# Sequence edits in a minibinder designed against 3-hydroxyacyl-CoA dehydrogenase

The target was 3-hydroxyacyl-CoA dehydrogenase from Cryobacterium roopkundense.

Target sequence: MSLAAHVHHSEQEAPLWEALGMPDPAPMARNLARCAVEALAGAREPEELARWVTDAVYHRILHRALISARARAMTGRPAGRPVIGMGSVWLCEPRPGIVEASVVVHTSKRVLAVALRIEATGTRWRASVIGVL

Starting binder sequence: MDFKKKLRKAFKKFKGNSKKVVKEITKLFKEFLKEMKGEEDPESKLASLLVEIARLQQENGLAEDNVSTVFPFVFRYLSQ

A model of the two together, with the target as the first chain:
């Protein structure tokens, strides 16, 4: 997949995460968005996201993945063949240690917006909200 | 902002009725798009609004399927 997609920040002089000594959250936002979409399609085990997300997010993704797997089984369809194109990442920092992001994900079925809230917890980022919209 | 407050009110008002919640979210997105014309950096504000919608879905237990069909269409419109 091409990395031609853009990362867009609000108009602050310098990103707030730099002042906190945190890494750029955009790569994580993109990766979590891909992983979440793949997990819902049955192409990735939800447990692979567990250390990067809160318990609430993990259980929600797990629940949705199980529902999707059951629906596939009842119709005789195999786990998906995810052709995923990663689009733009849009993010802002409403306050230090909080990132709100939207990632465009292109699939064979439709274009998705993945919304993420990513929070500093100690020295690392962890997603407290992931919505595949 | 004002849109996030309107979203919270819509989720409370139409709790348990996903069709009415989706209709209200769609209406709010149309209002948002009109206000963002001429604004600098509307996409960052859109990202924040989408996160609030996702958070409210998570807190209220609404299925993502009920809302997800609206947003890719709206987002594509903003990318023109």
């Amino acid at each position: 997949m091409s990395l031609a997609a853009h990362v867009h920040h609000s108009e602050q002089e310098a990103p707030l995460w730099e002042a906190l000594g945190m890494p750029d959250p955009a790569p994580m936002a993109r990766n979590l968005a891909r992983c979440a979409v793949e997990a819902l399609a049955g192409a990735r085990e939800p447990e692979e996201l567990a250390r990067w997300v809160t318990d609430a997010v993990y259980h929600r993704i797990l629940h949705r993945a199980l529902i999707s797997a059951r629906a596939r089984a009842m119709t005789g369809r195999p786990a998906g063949r995810p052709v995923i194109g990663m689009g733009s990442v849009w993010l802002c920092e409403p306050r230090p240690g909080i990132v709100e992001a939207s990632v465009v994900v292109h699939t064979s079925k439709r274009v998705l917006a993945v919304a993420l809230r990513i929070e500093a917890t100690g020295t690392r980022w962890r997603a407290s909200v992931i919505g595949v919209l | 902002m004002d849109f996030k407050k309107k979203l919270r009110k819509a989720f409370k008002k139409f709790k348990g009725n996903s069709k009415k919640v989706v209709k209200e979210i769609t209406k709010l997105f149309k209002e948002f798009l009109k206000e963002m014309k001429g604004e600098e950096d509307p996409e960052s504000k859109l990202a924040s609004l989408l996160v609030e919608i996702a958070r409210l879905q998570q807190e209220n237990g609404l299925a993502e399927d009920n809302v997800s069909t609206v947003f890719p269409f709206v987002f594509r419109y903003l990318s023109q």

The effect of each edit was inferred by modelling, so structures and outcomes alike were computed rather than measured.

## p.Glu43Asp/p.Ala47Gly/p.Leu62Val/p.Phe75Leu

Placed in the starting design, p.Glu43Asp/p.Ala47Gly/p.Leu62Val/p.Phe75Leu shifted predicted binding very unfavorably. Binder Glu43 and Ala47, in helix 3, had rested against target Trp90 and Ala101/Ser102, respectively, and binder Phe75, in helix 4, against target Val104. The variant could not be positioned reliably. Shortening all three side chains may have removed too much packing, but no edit was isolated.

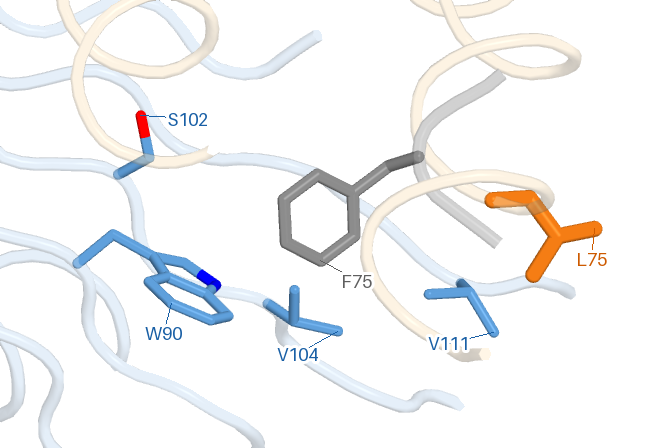
Binder edit p.Phe75Leu near target Trp90, Ser102, Val104 and Val111, with the old side chain gray, the new one orange and target residues blue. Here and below, any dashes link polar atoms that lie close in one sampled model; the text counts only contacts that most of the models share.

## p.Glu64Asp

Between the current lead, still the starting design, and the p.Glu64Asp variant, neither was predicted to bind better. In the binder loop preceding helix 4, Glu64 had lain against target Val132, whereas Asp64 formed salt bridges with target Arg60 and Arg64. These charge pairs brought no evident benefit, and the edit was dropped.

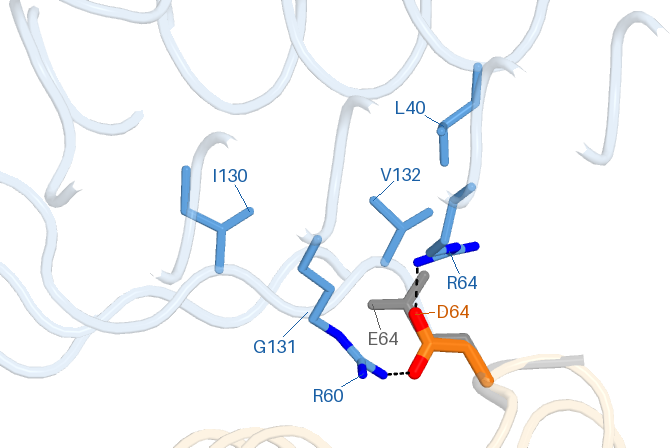
Binder edit p.Glu64Asp with target Arg60, Arg64 and Val132.

## p.Gln58Trp/p.Pro72Thr

Variant p.Gln58Trp/p.Pro72Thr had lower predicted affinity than the current lead. In binder helix 3, Trp58 kept the glutamine's contact with target Arg60 and also reached target Val57 and Val129. In helix 4, Thr72 hydrogen-bonded to target Arg110, which proline had only grazed. However, binder Val51 and Arg55 lost their packing against target Arg117 and Val129, respectively. The bulky indole may have displaced helix 3, although the threonine could also have been responsible.

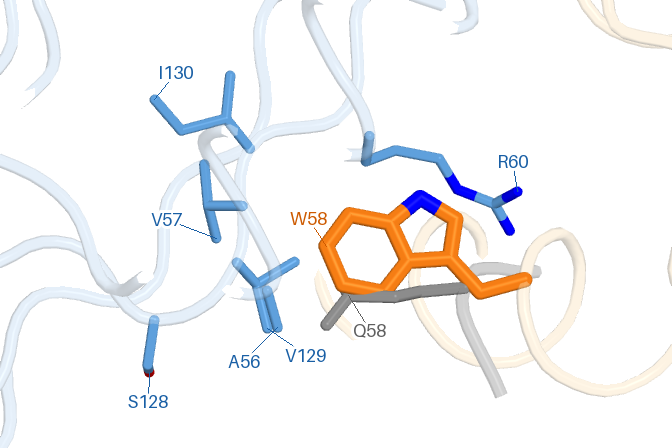
Binder edit p.Gln58Trp with target Val57, Arg60 and Val129.

## p.Glu64Leu/p.Pro72Leu

The predicted outcome of p.Glu64Leu/p.Pro72Leu for target engagement was a loss. Binder Leu64 gave up the contact with target Val132 and found no lasting replacement, while binder Leu72 settled against target Val111. Binder Ala47 also separated from target Ala101, and binder Phe71 from target Leu133. One new nonpolar contact apparently did not offset these losses.

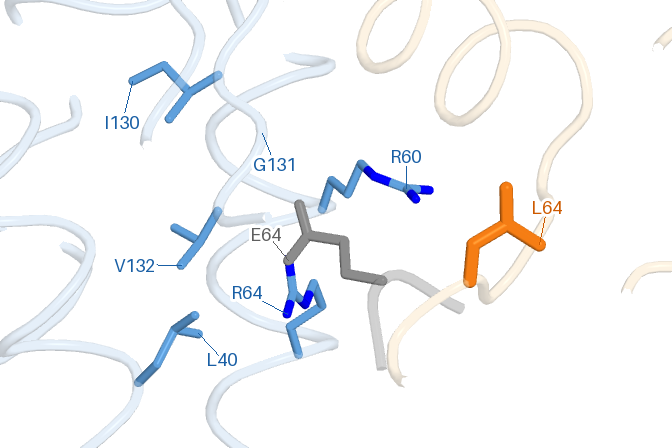
Binder edit p.Glu64Leu with target Arg60, Arg64 and Val132.

## p.Val51Gln

Introducing p.Val51Gln into the current lead moved predicted binding sharply in the unfavorable direction, and no dependable binding arrangement emerged. Val51, in the middle of binder helix 3, had nestled against the target's strands at Glu100, Ala115, Leu116 and Arg117. Glutamine is longer, and its amide is costly to bury without hydrogen-bonding partners. This single edit suggested that the site required a compact, nonpolar side chain.

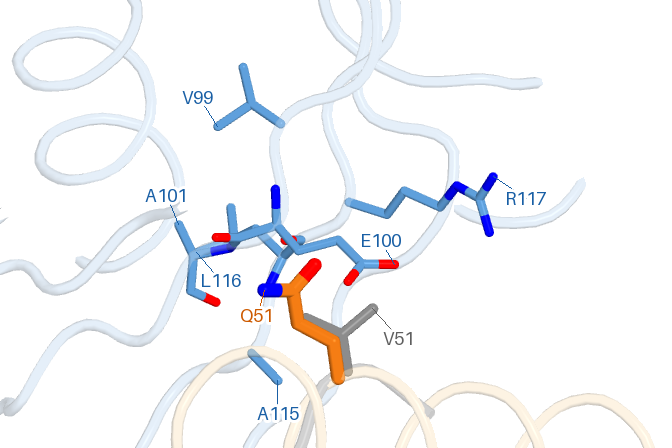
Binder edit p.Val51Gln, laid onto the earlier design's pose, with target Glu100, Ala115, Leu116 and Arg117.

## p.Glu43Arg/p.Phe71Ile

Of the current lead and the p.Glu43Arg/p.Phe71Ile variant, the better predicted binder was the variant, which became the current lead. The partners were unchanged: binder residue 43 still lay against target Trp90, and binder residue 71, in helix 4, against target Leu133. A cation may suit the electron-rich tryptophan ring better than a carboxylate, or isoleucine may fit the leucine more snugly. The two contributions could not be separated.

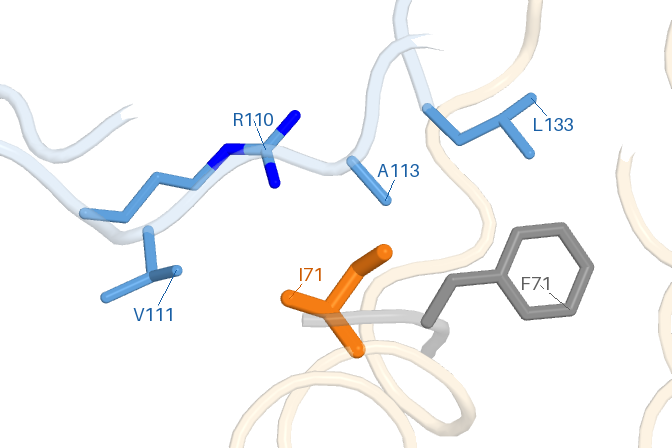
Binder edit p.Phe71Ile with target Val111, Ala113 and Leu133.

## p.Glu40Met/p.Val74Leu

For variant p.Glu40Met/p.Val74Leu, predicted affinity was similar to that of the current lead. Neither binder loop residue Met40 nor helix 4 residue Leu74 engaged the target consistently, although Val74 had brushed target Ala113. Binder Ser68 gained contacts with target Arg110 and Leu133, while binder Phe75 and Leu78 lost theirs with target Val111 and Trp90. These changes may have cancelled, and neither edit was kept.

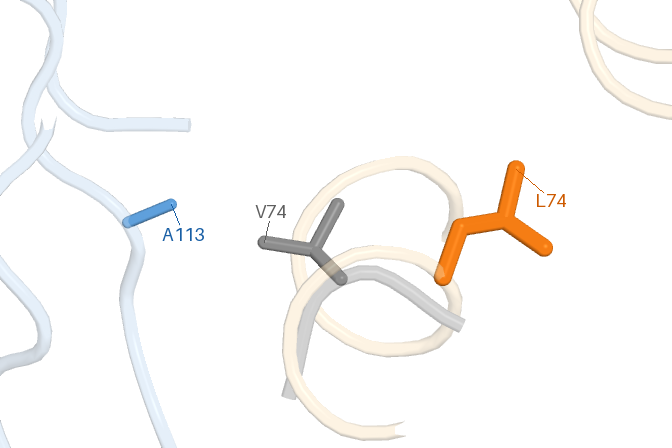
Binder edit p.Val74Leu with target Ala113.

## p.Arg43Lys

The p.Arg43Lys edit produced essentially no change in predicted engagement. Binder Lys43 lay against target Trp90 as arginine had. Both offer a long aliphatic stem and a positive charge, so the guanidinium group itself appeared dispensable. The current lead kept arginine.

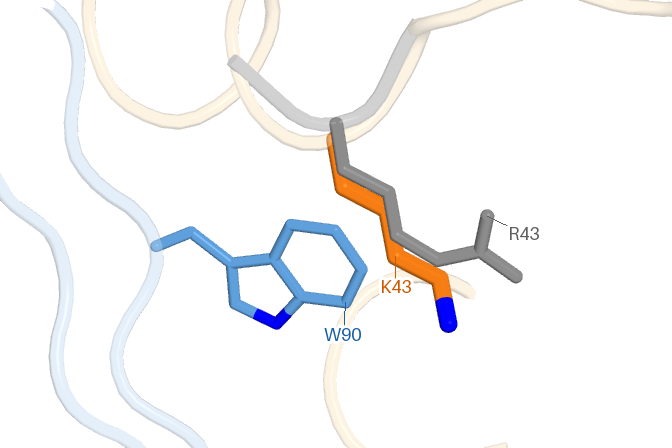
Binder edit p.Arg43Lys with target Trp90.

## p.Leu28Ile/p.Arg43Lys/p.Glu64Leu/p.Phe75Thr

When placed in the current lead, p.Leu28Ile/p.Arg43Lys/p.Glu64Leu/p.Phe75Thr shifted predicted binding favorably, and all four edits were carried forward. Binder Ile28, in helix 2, had no persistent target contact, and Lys43 stayed on target Trp90. Binder Leu64 surrendered the salt bridges that glutamate had made in this background with target Arg60 and Arg64.

Binder Thr75 retained phenylalanine's contact with target Val111 and added Leu112, while binder Ser79 met target Val104. A smaller side chain may have let helix 4 approach the strands more closely, but this was not tested alone. Leucine at binder position 64 had now accompanied both a predicted loss and a predicted gain.

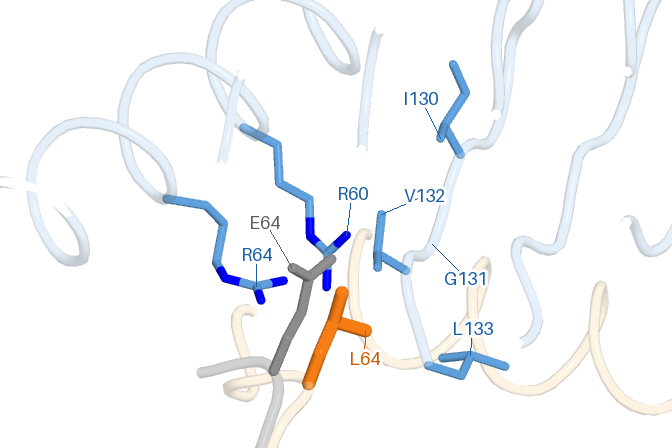
Binder edit p.Glu64Leu with target Arg60, Arg64, Val132 and Leu133.

## p.Arg55Thr/p.Thr75Gly

Neither the p.Arg55Thr/p.Thr75Gly variant nor the current lead was the better binder in the predictions. In binder helix 3, Thr55 removed a positive charge near target Arg117 but largely gave up the packing against target Val129. Binder Gly75 only skimmed target Val111, Leu112 and their neighbors. Relief of repulsion may have balanced the weaker packing. Neither edit was retained.

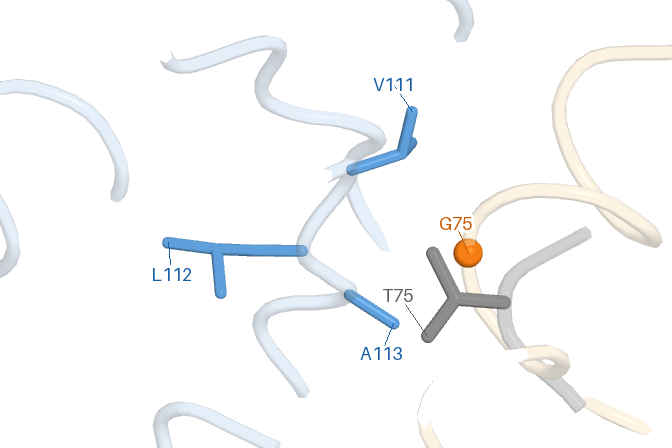
Binder edit p.Thr75Gly with target Val111, Leu112 and Ala113.

## p.Ser68Asn/p.Pro72Ile

Variant p.Ser68Asn/p.Pro72Ile had higher predicted affinity and replaced the current lead. Binder loop residue 68 had no regular partner before or after, and Ile72 made only glancing contact with target Arg110. Farther away, binder Val51 gained target Ala101 and binder Gln58 gained target Val129, while binder Ala47 lost packing against target Ser102. The benefit was probably indirect. Proline removal alone was an insufficient explanation, since the variants containing Thr72 or Leu72 had fared worse.

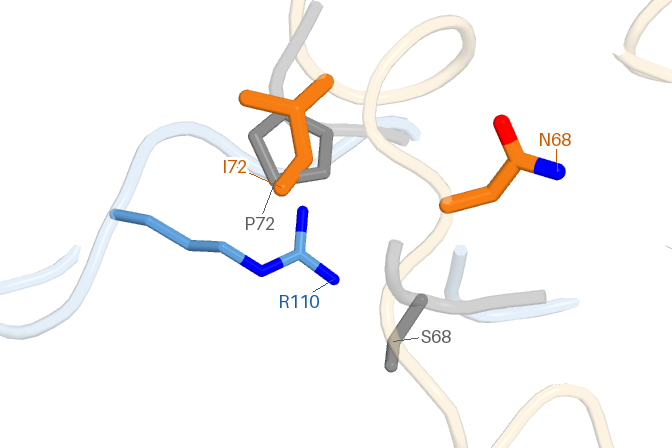
Binder edits p.Ser68Asn/p.Pro72Ile with target Arg110.

## p.Asp41Gly/p.Leu50Asn/p.Ala54Asp/p.Leu64Phe

The outcome of p.Asp41Gly/p.Leu50Asn/p.Ala54Asp/p.Leu64Phe for predicted engagement was a large loss, with no credible placement on the target. In binder helix 3, Leu50 had packed against target Leu133, and Ala54 had sat just above target Ala115, Val129 and Gly131. An amide and a carboxylate would be poorly solvated against this nonpolar surface. The loop edits might also have contributed, since binder Asp41 had contacted target Glu11 and binder Leu64 had grazed target Leu133.

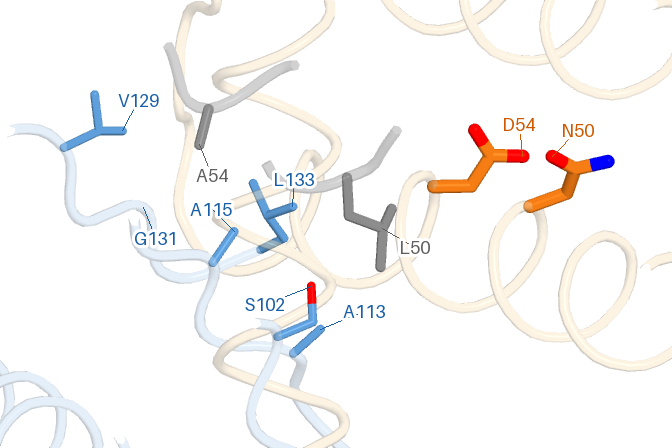
Binder edits p.Leu50Asn/p.Ala54Asp, laid onto the earlier design's pose, with target Ala115, Val129, Gly131 and Leu133.

## p.Ser48Trp/p.Leu50Glu/p.Arg55Ser/p.Ile71Val

Adding p.Ser48Trp/p.Leu50Glu/p.Arg55Ser/p.Ile71Val to the current lead made predicted binding far less favorable, and the variant's position was uncertain. Tryptophan replaced the small binder Ser48, which had hydrogen-bonded to target Glu100, and binder Glu50 would bring a charge against target Leu133. The other edits shortened binder side chains near target Val129 and Leu133. Both variants with a polar residue at binder position 50 had thus fared very poorly, though each carried other edits.

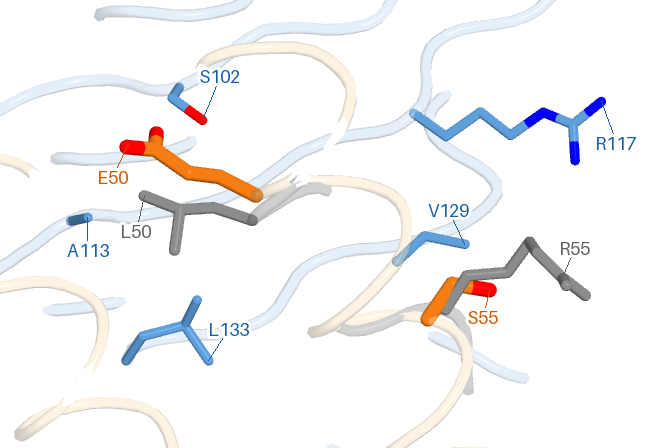
Binder edits p.Leu50Glu/p.Arg55Ser, laid onto the earlier design's pose, with target Arg117, Val129 and Leu133.

## p.Ser79Ala

Of the current lead and the p.Ser79Ala variant, the variant was predicted to bind better, and the edit was kept. At the end of binder helix 4, Ser79 had pressed against target Val104, whereas Ala79 only lightly touched target Val104, His106 and Val111. Binder Val67 and Ile71 now packed against target Leu133, and binder Leu64 formed a backbone hydrogen bond with target Val132, although binder Leu78 lost one to target Trp90. Alanine favors helices and has no hydroxyl to desolvate, which may have helped seat helix 4 and its preceding loop.

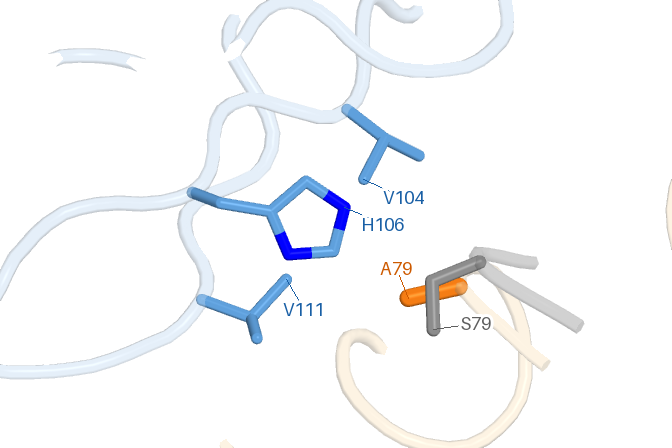
Binder edit p.Ser79Ala with target Val104, His106 and Val111.

## p.Lys5Glu/p.Glu52Leu

Predicted affinity was lower for variant p.Lys5Glu/p.Glu52Leu than for the current lead. Binder residue 5, in helix 1, had no stable target contact in either form. In helix 3, Leu52 removed a negative charge near target Glu100 and gained no partner. Less repulsion would ordinarily help, so the contacts did not explain the result.

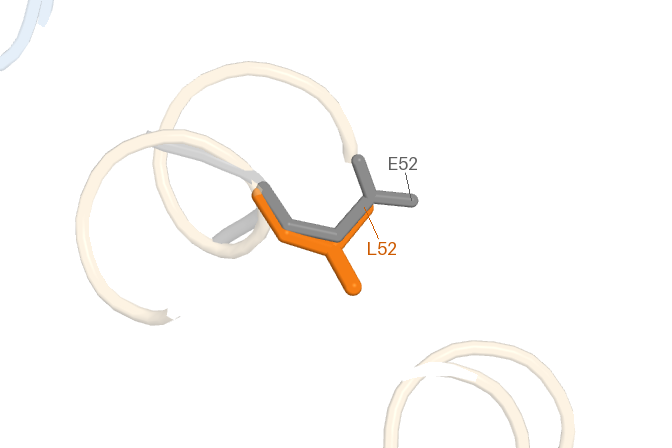
Binder edit p.Glu52Leu, with no target residue close enough to be drawn.

## p.Leu46Tyr

For target engagement, the predicted outcome of p.Leu46Tyr was a loss. In binder helix 3, Leu46 had not consistently touched the target. Tyr46 reached target Trp90, but the binder shifted. Binder Ala47 gained packing against target Ala101 and Ser102 while losing its backbone hydrogen bond to the latter, and binder Gln58 left target Val129. Accommodating the ring apparently cost more than the new contacts returned.

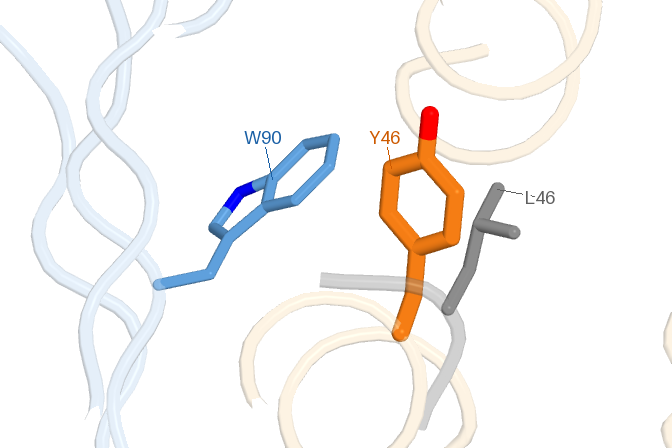
Binder edit p.Leu46Tyr with target Trp90.

## p.Lys5Glu/p.Phe73Asp

Placed in the current lead, p.Lys5Glu/p.Phe73Asp left predicted binding about where it was and was not adopted. Neither binder position 5 nor position 73, in helix 4, held a target contact before or after, which probably explained their tolerance of acidic residues. The result also pointed tentatively to p.Glu52Leu as the source of the earlier loss with p.Lys5Glu/p.Glu52Leu.

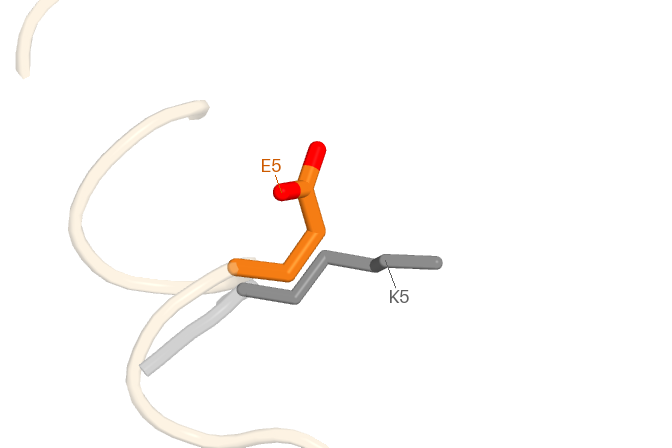
Binder edit p.Lys5Glu, with no target residue close enough to be drawn.

## The resulting design

The best design carried p.Leu28Ile/p.Glu43Lys/p.Glu64Leu/p.Ser68Asn/p.Phe71Ile/p.Pro72Ile/p.Phe75Thr/p.Ser79Ala. It was predicted to bind far better than the starting design, and its interface was modelled with confidence.

Final binder sequence: MDFKKKLRKAFKKFKGNSKKVVKEITKIFKEFLKEMKGEEDPKSKLASLLVEIARLQQENGLALDNVNTVIIFVTRYLAQ

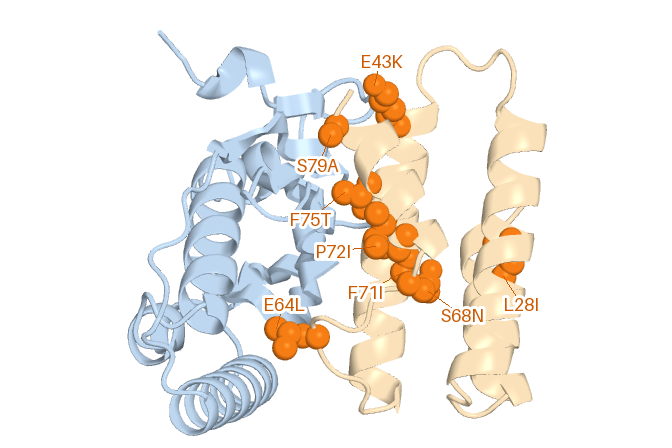
The whole final complex, with the target pale blue, the binder pale orange and side chains that differ from the start shown as orange spheres.

## What the predictions favored

The predictions favored a nonpolar face on binder helix 3, laid across the target's strands. The clearest requirement was a compact hydrophobic residue at binder position 51, against target Ala115 and Leu116. Combined edits also supported keeping binder Leu50 beside target Leu133 and small residues at binder positions 47 and 54. Around this core, binder Lys4 and Ser48 made polar contacts with target Glu100, and lysine or arginine served equally at binder position 43, against target Trp90.

Helix 4 and its preceding loop supplied the second surface. Binder Val67 and Ile71 covered target Leu133, Ile72 met target Arg110, Thr75 lay along target Val111 to Ala113, and Leu78 contacted target Trp90 and Val104. Alanine was preferred to serine at binder position 79. In the loop, binder Asp65 paired with target Arg64, while Leu64 hydrogen-bonded to target Val132 through its backbone and needed no charge.

The predictions argued against glutamine at binder position 51 and tyrosine at 46 and, less directly, against polar residues at 50 and 54 or tryptophan at 48 and 58. Neither adding a salt bridge nor removing a like-charge pair reliably helped. The favored designs preserved the seating of helix 3 while modest side chains fitted helix 4 against the target.